# Side-chain changes in a nanobody against BamD

The target, outer membrane protein assembly factor BamD from Nitrospirota (possibly one domain of it): MFSLCLFLLLFGCGNPEAKSKELYGTAQFEEQQRNFKHARQLYEQIVKEYPNTETAKQAETRLRELEGK

The starting nanobody: QVQLQESGGGLVQTGGSLRLSCKASGRSFKNIAFAWSRQAPGKQREFVASIGGSSGTPYYSGSVKGRFTVSRDNAKETVYLQMNDLKPEDSAVYYCAAHEISDGGGYSGNPIYWGRGTQVTVSS

Modelled complex:
């Protein structure tokens, strides 16, 4: 009997990828409205709090693009 | 399609309060992030506040933090900006914007919806 539900319970029903995408959407708004300091803070939060997500990889890329702004 | 309409602007004295509303129509608020921005004459548009999708986490610019509060009411499909302790430098056209979060491949490529703006004027 396989424990697929145990995997889901260990990572919770609150999907980290979904939560990180909400933060990314907010950061994208701030970046698009030229609030680069707050956008950077949000991207850093994604990388710190949700490091193993596709969104964290995107946030790292956006952080690099915001260097020198 | 999402359509945004701001209201609640007007003339107020320094130290006063206003509450802006931004009503969204066309679909539910699911997977939509909202932001308030403002633009004074001759100045570049600047960020004011934002509120994320289902989490509802607010963020503020340094110039308004502690004085302004952003919130949303999903049942009314409305986002609010409560503005307290208003100062003449807060005078601007205030815009509501929304960005739909897609279900897969990052957030770029989805449109940004903009309202028409509402004027806030703070007298000395």
């Amino acid at each position: 009997m396989f424990s697929l539900c145990l995997f889901l319970l260990l990572f919770g029903c609150g999907n980290p990828e979904a939560k990180s995408k909400e933060l990314y959407g907010t950061a994208q708004f701030e970046e698009q409205q030229r609030n680069f300091k707050h956008a950077r803070q949000l991207y850093e939060q994604i990388v710190k709090e949700y490091p193993n997500t596709e969104t964290a990889k995107q946030a790292e890329t956006r952080l690099r693009e915001l260097e020198g702004k | 399609q999402v359509q945004l309409q701001e209201s609640g602007g007007g003339l107020v004295q320094t130290g006063g309060s206003l509450r802006l509303s931004c009503k969204a129509s066309g679909r539910s608020f699911k997977n939509i992030a909202f932001a308030w921005s403002r633009q004074a004459p001759g100045k570049q548009r600047e960020f004011v506040a934002s509120i994320g999708g289902s989490s509802g986490t607010p963020y503020y610019s340094g110039s308004v933090k502690g004085r302004f509060t952003v919130s949303r009411d999903n049942a009314k499909e409305t986002v609010y900006l409560q503005m307290n302790d208003l100062k003449p430098e807060d005078s601007a056209v205030y815009y509501c914007a929304a960005h739909e979060i897609s279900d897969g491949g990052g957030y770029s490529g989805n449109p940004i919806y903009w309202g028409r703006g509402t004027q806030v004027t703070v007298s000395s």

The site is mostly helical, covering BamD Ala18, Lys21, Glu22, Gly25, Thr26, Phe29, Glu30, Gln32, Gln33 and His38, plus loop residues Arg34 and Asn35. Every structure and binding outcome here is a computer prediction, not a measurement.

Numbering is sequential along each chain rather than by an antibody scheme. All changes are in the nanobody, and each variant is made from and compared with the parent, the best design so far.

## The CDR loops

The starting design has no reliable pose, so its residues have no assignable contacts. The first variant changes Ala35 to Gly in CDR1, and His99 to Glu, Ile101 to Thr and Gly104 to Ser in CDR3. It ranks lower, with no dependable pose to explain why.

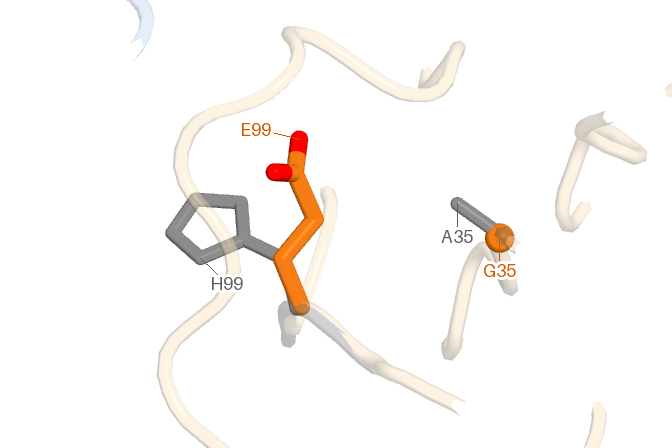
His99 to Glu and Ala35 to Gly, with old side chains gray, new ones orange, and no target residues (blue in other close-ups) near enough to draw. The close-ups each come from a single predicted structure, whose polar contacts are dashed; some don't hold up in repeat predictions, and the text doesn't count them.

Next, Ile101 to Phe is tried alone. The ranking is essentially unchanged and the pose stays uncertain, so this aromatic ring is not enough by itself.

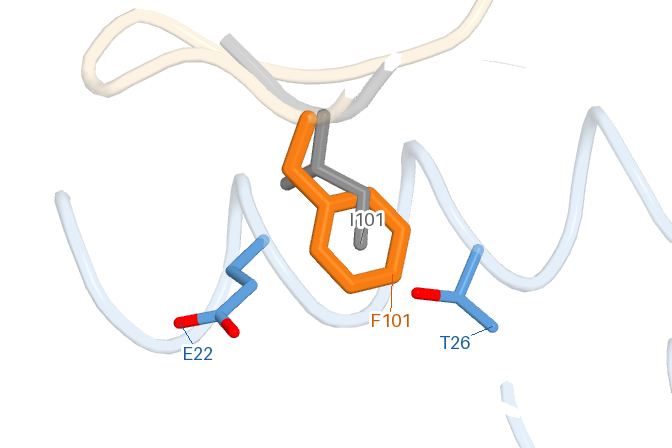
Ile101 to Phe, with BamD Glu22 and Thr26.

Another variant pairs Ser50 to Lys in CDR2 with Ile101 to Leu. It is a poorer predicted binder, again without a trustworthy pose to interpret.

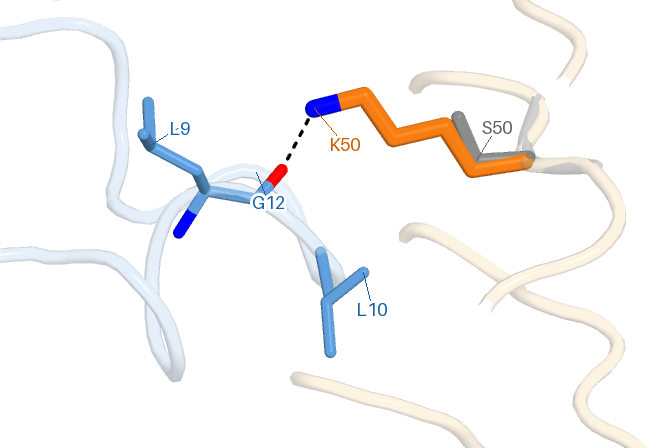
Ser50 to Lys, with BamD Leu9, Leu10 and Gly12.

Ala33 to Lys in CDR1 comes with His99 to Lys, Ile101 to Phe and Gly106 to Asp in CDR3. This variant ranks higher and becomes the parent. A pose emerges in which Lys33 lies against BamD Thr26 and Phe29, and Lys99 also meets that phenylalanine. Phe101 and Asp106 have no consistent partners. Lysine's long hydrocarbon stem can cover an aromatic ring while its charge stays solvated, which may help here, though no single change can be credited.

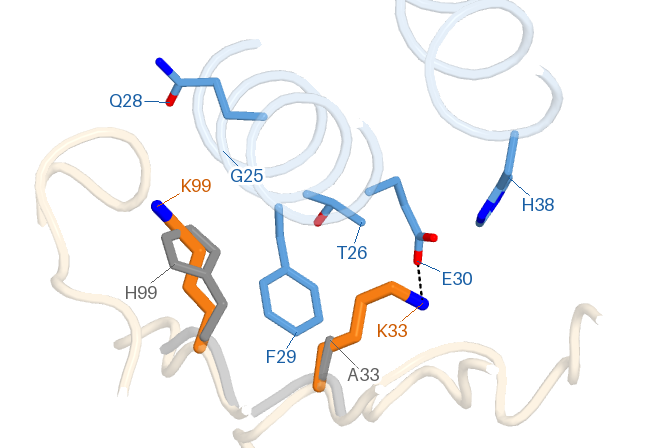
Ala33 to Lys and His99 to Lys, with BamD residues including Thr26, Phe29 and Glu30.

## CDR3 along the target helix

Ser108, which rests against BamD Tyr24, changes to Glu. The variant ranks worse. Glu108 only grazes the target's Tyr24, Gln28 and Gln58, so it may trade a close fit for a charge with no good partner.

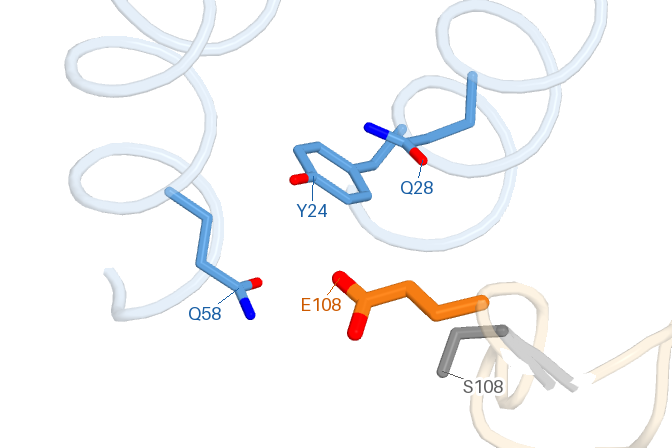
Ser108 to Glu, with BamD Tyr24, Gln28 and Gln58.

The next changes are Lys99 to Tyr, Phe101 to Val, Asn110 to Pro and Ile112 to Val. In the parent, Lys99 contacts BamD Phe29, Ile112 contacts BamD Phe29 and Gln32, and the other two lack stable contacts. Predicted binding is far poorer, and the pose becomes unreliable. Disturbed packing around the target's ring or a proline-constrained loop could be responsible.

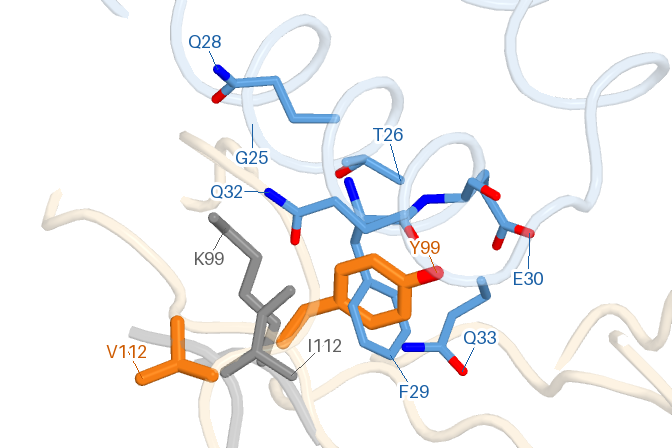
Lys99 to Tyr and Ile112 to Val, with BamD residues including Phe29, Gln32 and Gln33.

Phe34 to Tyr in CDR1 joins Lys99 to Arg, Phe101 to Tyr and Ile112 to Met. Phe34 only brushes BamD Phe29, while Lys99 and Ile112 sit against it. This variant ranks far lower, with no convincing pose. Each change looks conservative, but together they alter three neighbors of the same ring.

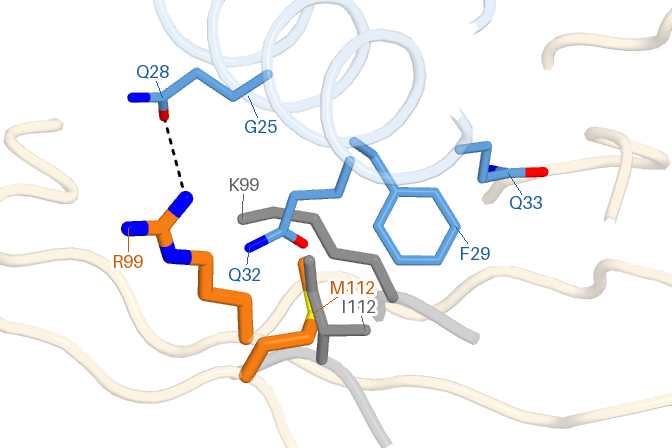
Ile112 to Met and Lys99 to Arg, with BamD residues including Phe29, Gln32 and Gln33.

Tyr107 to Ser is paired with Ile112 to Val. Tyr107 covers BamD Glu22, Gly25 and Thr26, and Ile112 touches BamD Phe29 and Gln32. The result is a better predicted binder and the new parent. Ser107 just skims BamD Gly25, Val112 keeps the contact with BamD Phe29, and the nanobody's Phe101 now settles on BamD Gly25 and Thr26. Glycine leaves a flat patch on a helix that suits a ring, and removing the tyrosine plausibly frees it for Phe101. The two changes cannot be separated, however.

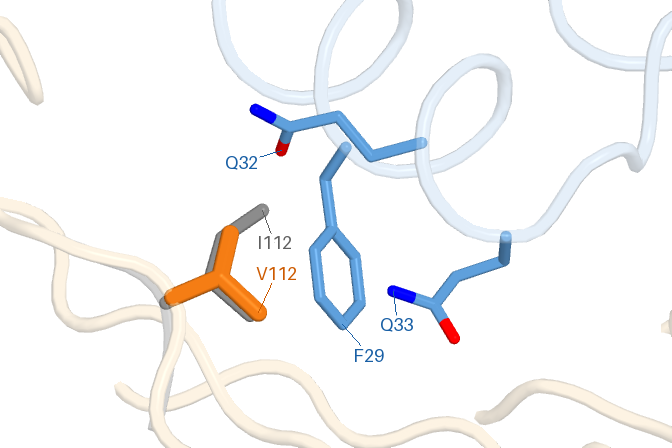
Ile112 to Val, with BamD Phe29, Gln32 and Gln33.

Ser108 to Glu is tried in this parent, where the serine has no regular target contact. It ranks much worse, and confidence in the pose is lost. Glutamate is thus disfavored in both backgrounds, though the contacts do not explain so large a drop.

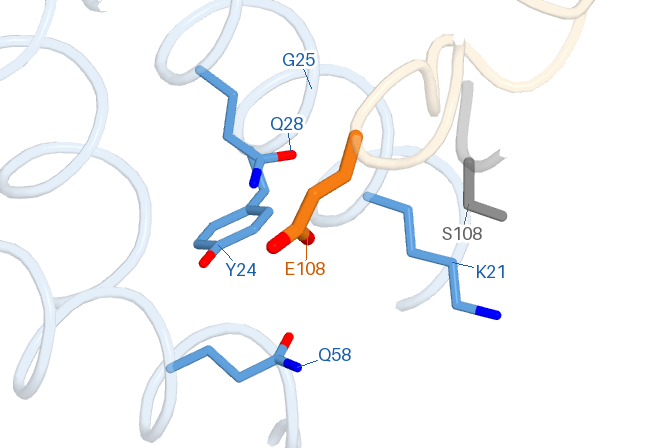
Ser108 to Glu, with BamD residues including Lys21, Tyr24 and Gln28.

## CDR2 and its surroundings

Ser50, which hydrogen-bonds to BamD Glu30, changes to His. The variant ranks lower. His50 keeps that bond and adds packing against BamD Phe29 and Glu30, but the nanobody's Tyr59 loses its hydrogen bond to BamD His38. The larger ring may gain local contact by displacing a useful neighbor.

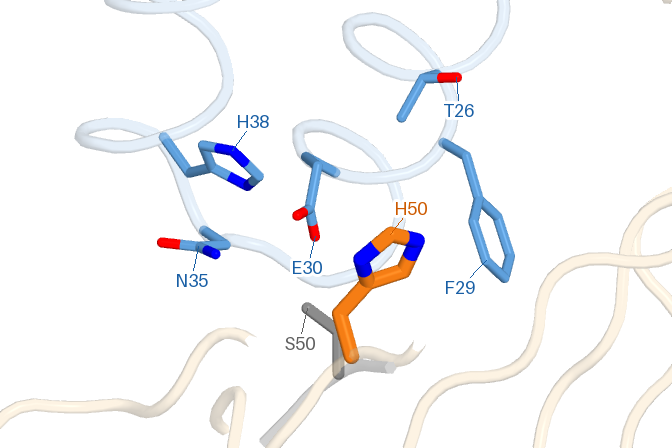
Ser50 to His, with BamD residues including Phe29, Glu30 and His38.

Nearby Gly52, which has no consistent target contact, changes to Thr. This is a better predicted binder and is carried forward as the parent. Thr52 nestles against BamD Phe29 and Glu30 and hydrogen-bonds to the glutamate, while the nanobody's Lys33 gains a hydrogen bond to BamD Thr26. Threonine seems to suit this mixed surface, offering a methyl group for packing and a hydroxyl for the carboxylate.

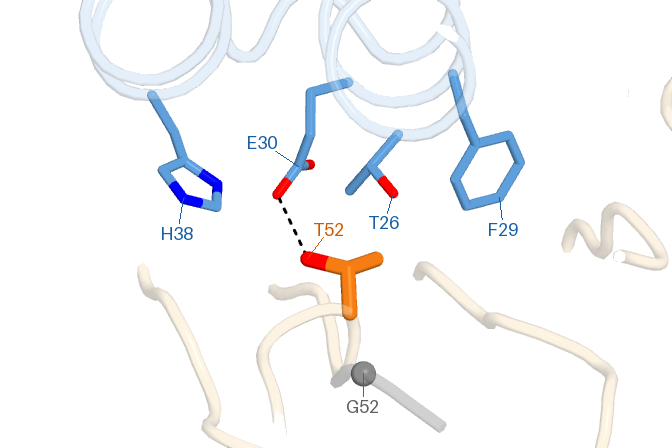
Gly52 to Thr, with BamD Thr26, Phe29, Glu30 and His38.

## Across the binding face and its rim

Asn31 to Asp in CDR1 and Asp103 to Ser in CDR3 alter residues without steady partners. The ranking hardly moves, and the parent stays. Neither new side chain engages the target, although the nanobody's Ser108 comes to rest on BamD Tyr24.

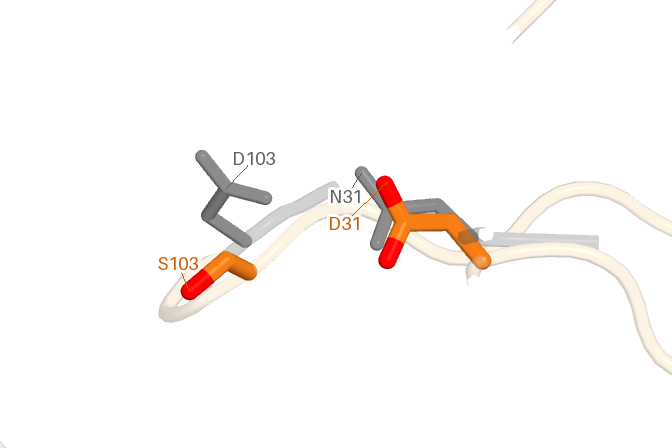
Asn31 to Asp and Asp103 to Ser, with no target residue near enough to draw.

Thr52 to Leu is combined with Lys99 to Val, Gly105 to Arg and Val112 to Met. Thr52 bonds to BamD Glu30 and, like Lys99 and Val112, touches BamD Phe29, while Gly105 grazes BamD Lys21 and Glu22. The variant ranks worse. All three replacements around the target's Phe29 still touch it, and Arg105, Asp106 and Met112 pick up BamD Ala18, Lys21 and Gln32, respectively. But Leu52 cannot bond to the glutamate, and the nanobody's Ala97 leaves the ring. Its Lys33 also loses a salt bridge to BamD Glu22 and the hydrogen bond to BamD Thr26. Added packing apparently does not repay these losses.

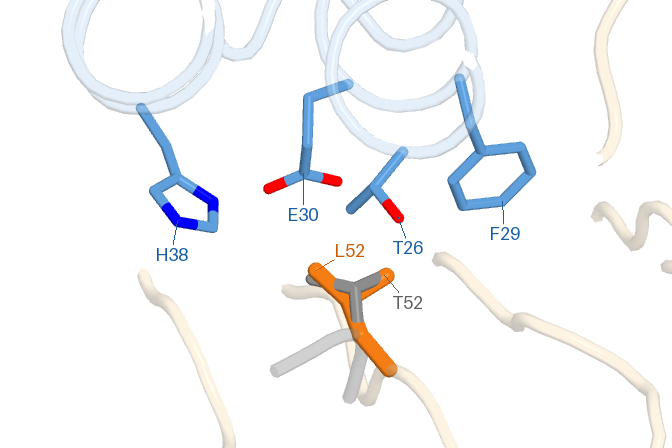
Thr52 to Leu, with BamD Thr26, Phe29, Glu30 and His38.

Ser54 to Pro in CDR2 and Glu100 to Lys in CDR3 replace residues with no lasting target contact. This variant ranks about level with the parent, which is retained. Both positions stay off the target, probably explaining why even a charge reversal is tolerated.

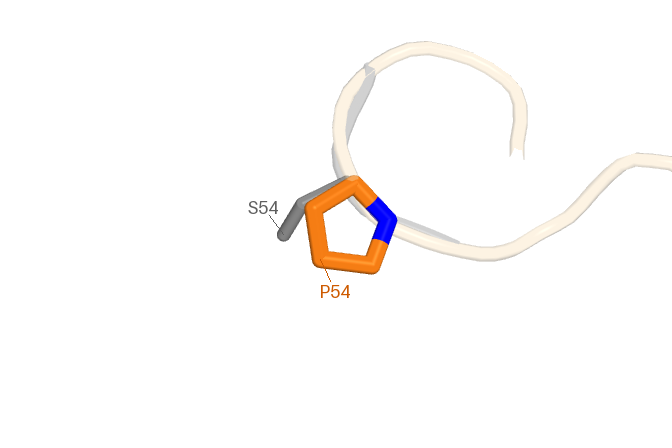
Ser54 to Pro, with no target residue near enough to draw.

Phe34 to Leu accompanies Lys99 to Gly, Phe101 to Tyr and Gly105 to Asp. Lys99 and Phe101 lie against the target helix, whereas Phe34 and Gly105 touch it only lightly. The variant is a far poorer predicted binder, with no reliable pose. Glycine removes side-chain packing at 99 and loosens the loop, a plausible cause, though the other changes may contribute.

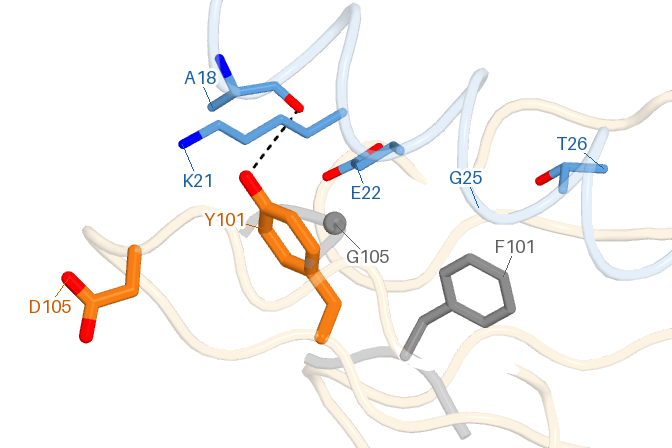
Phe101 to Tyr and Gly105 to Asp, with BamD Ala18, Lys21, Glu22, Gly25 and Thr26.

Another variant changes Ala35 to Phe, Ser50 to Val, Tyr59 to His and Gly104 to Asp. Ala35 fits against BamD Phe29 and Gln33, Ser50 bonds to BamD Glu30, Tyr59 packs and bonds with BamD His38, and Gly104 skims BamD Ala18. It ranks far lower and cannot be placed with confidence. Phenylalanine may crowd the alanine's space, and valine lacks serine's hydroxyl, but neither effect is isolated.

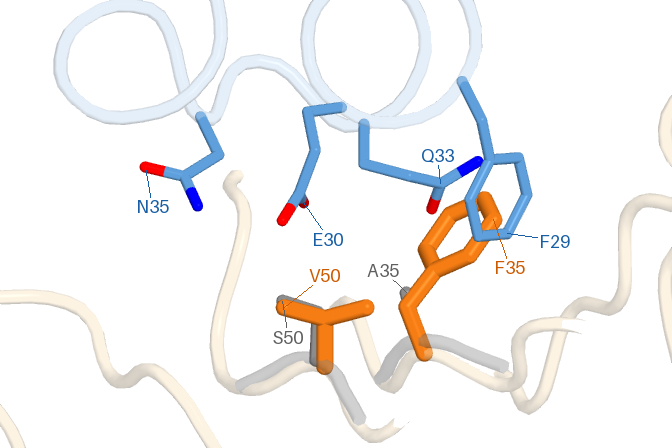
Ala35 to Phe and Ser50 to Val, with BamD Phe29, Glu30, Gln33 and Asn35.

Phe34 to Leu is paired with Gly105 to Pro, both at positions in only light contact with the target. The ranking is about the same, so the parent stands. Leu34 still brushes BamD Phe29 and Pro105 has no steady partner, while the nanobody's Asp106 and Val112 gain contacts with BamD Lys21 and Gln32, respectively. This suggests that Leu34 alone did not cause the earlier drop.

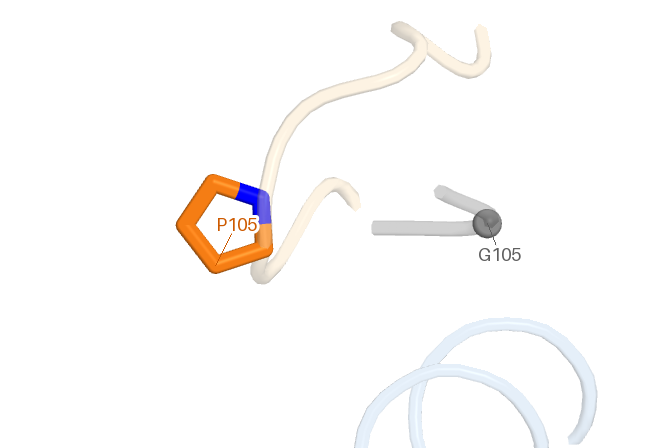
Gly105 to Pro, with no target residue near enough to draw.

## The whole interface

The best design overall carries Ala33 to Lys, Gly52 to Thr, His99 to Lys, Ile101 to Phe, Gly106 to Asp, Tyr107 to Ser and Ile112 to Val. It ranks far higher than the start, with moderate confidence in its predicted interface.

Its sequence: QVQLQESGGGLVQTGGSLRLSCKASGRSFKNIKFAWSRQAPGKQREFVASITGSSGTPYYSGSVKGRFTVSRDNAKETVYLQMNDLKPEDSAVYYCAAKEFSDGGDSSGNPVYWGRGTQVTVSS

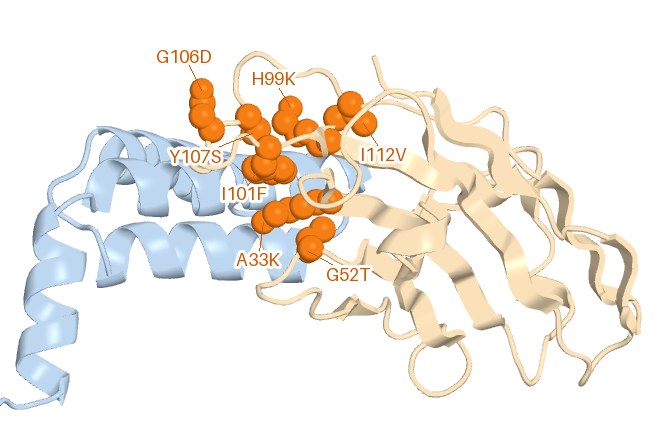
The final complex, with BamD pale blue, the nanobody pale orange and side chains that differ from the start as orange spheres.

The predictions favor surrounding BamD Phe29 with the nanobody's compact Ala35, Thr52, Ala97 and Val112 and the long stems of Lys33 and Lys99. They also favor a ring, Phe101, over BamD Gly25 and Thr26, with a small residue at nanobody position 107.

Around that core, the preferred polar partners are Lys33 for BamD Glu22 and Thr26, the hydroxyls of Ser50 and Thr52 for BamD Glu30, and Tyr59 for BamD His38. The unchanged framework extends the interface: Gln44 and Arg45 hydrogen-bond with BamD Arg34, Arg45 also bonds to the backbone of BamD Gln32, Phe47 covers BamD Gln33 through Asn35, and Trp114 meets BamD Gln33.

The clearest things to avoid in the nanobody are Glu108 and His50. Replacing Lys99, enlarging Ala35 or giving up hydrogen bonds for greasy packing also looks unfavorable, although that evidence comes from combined changes. Positions 31, 54, 100 and 103 appear to leave the most freedom.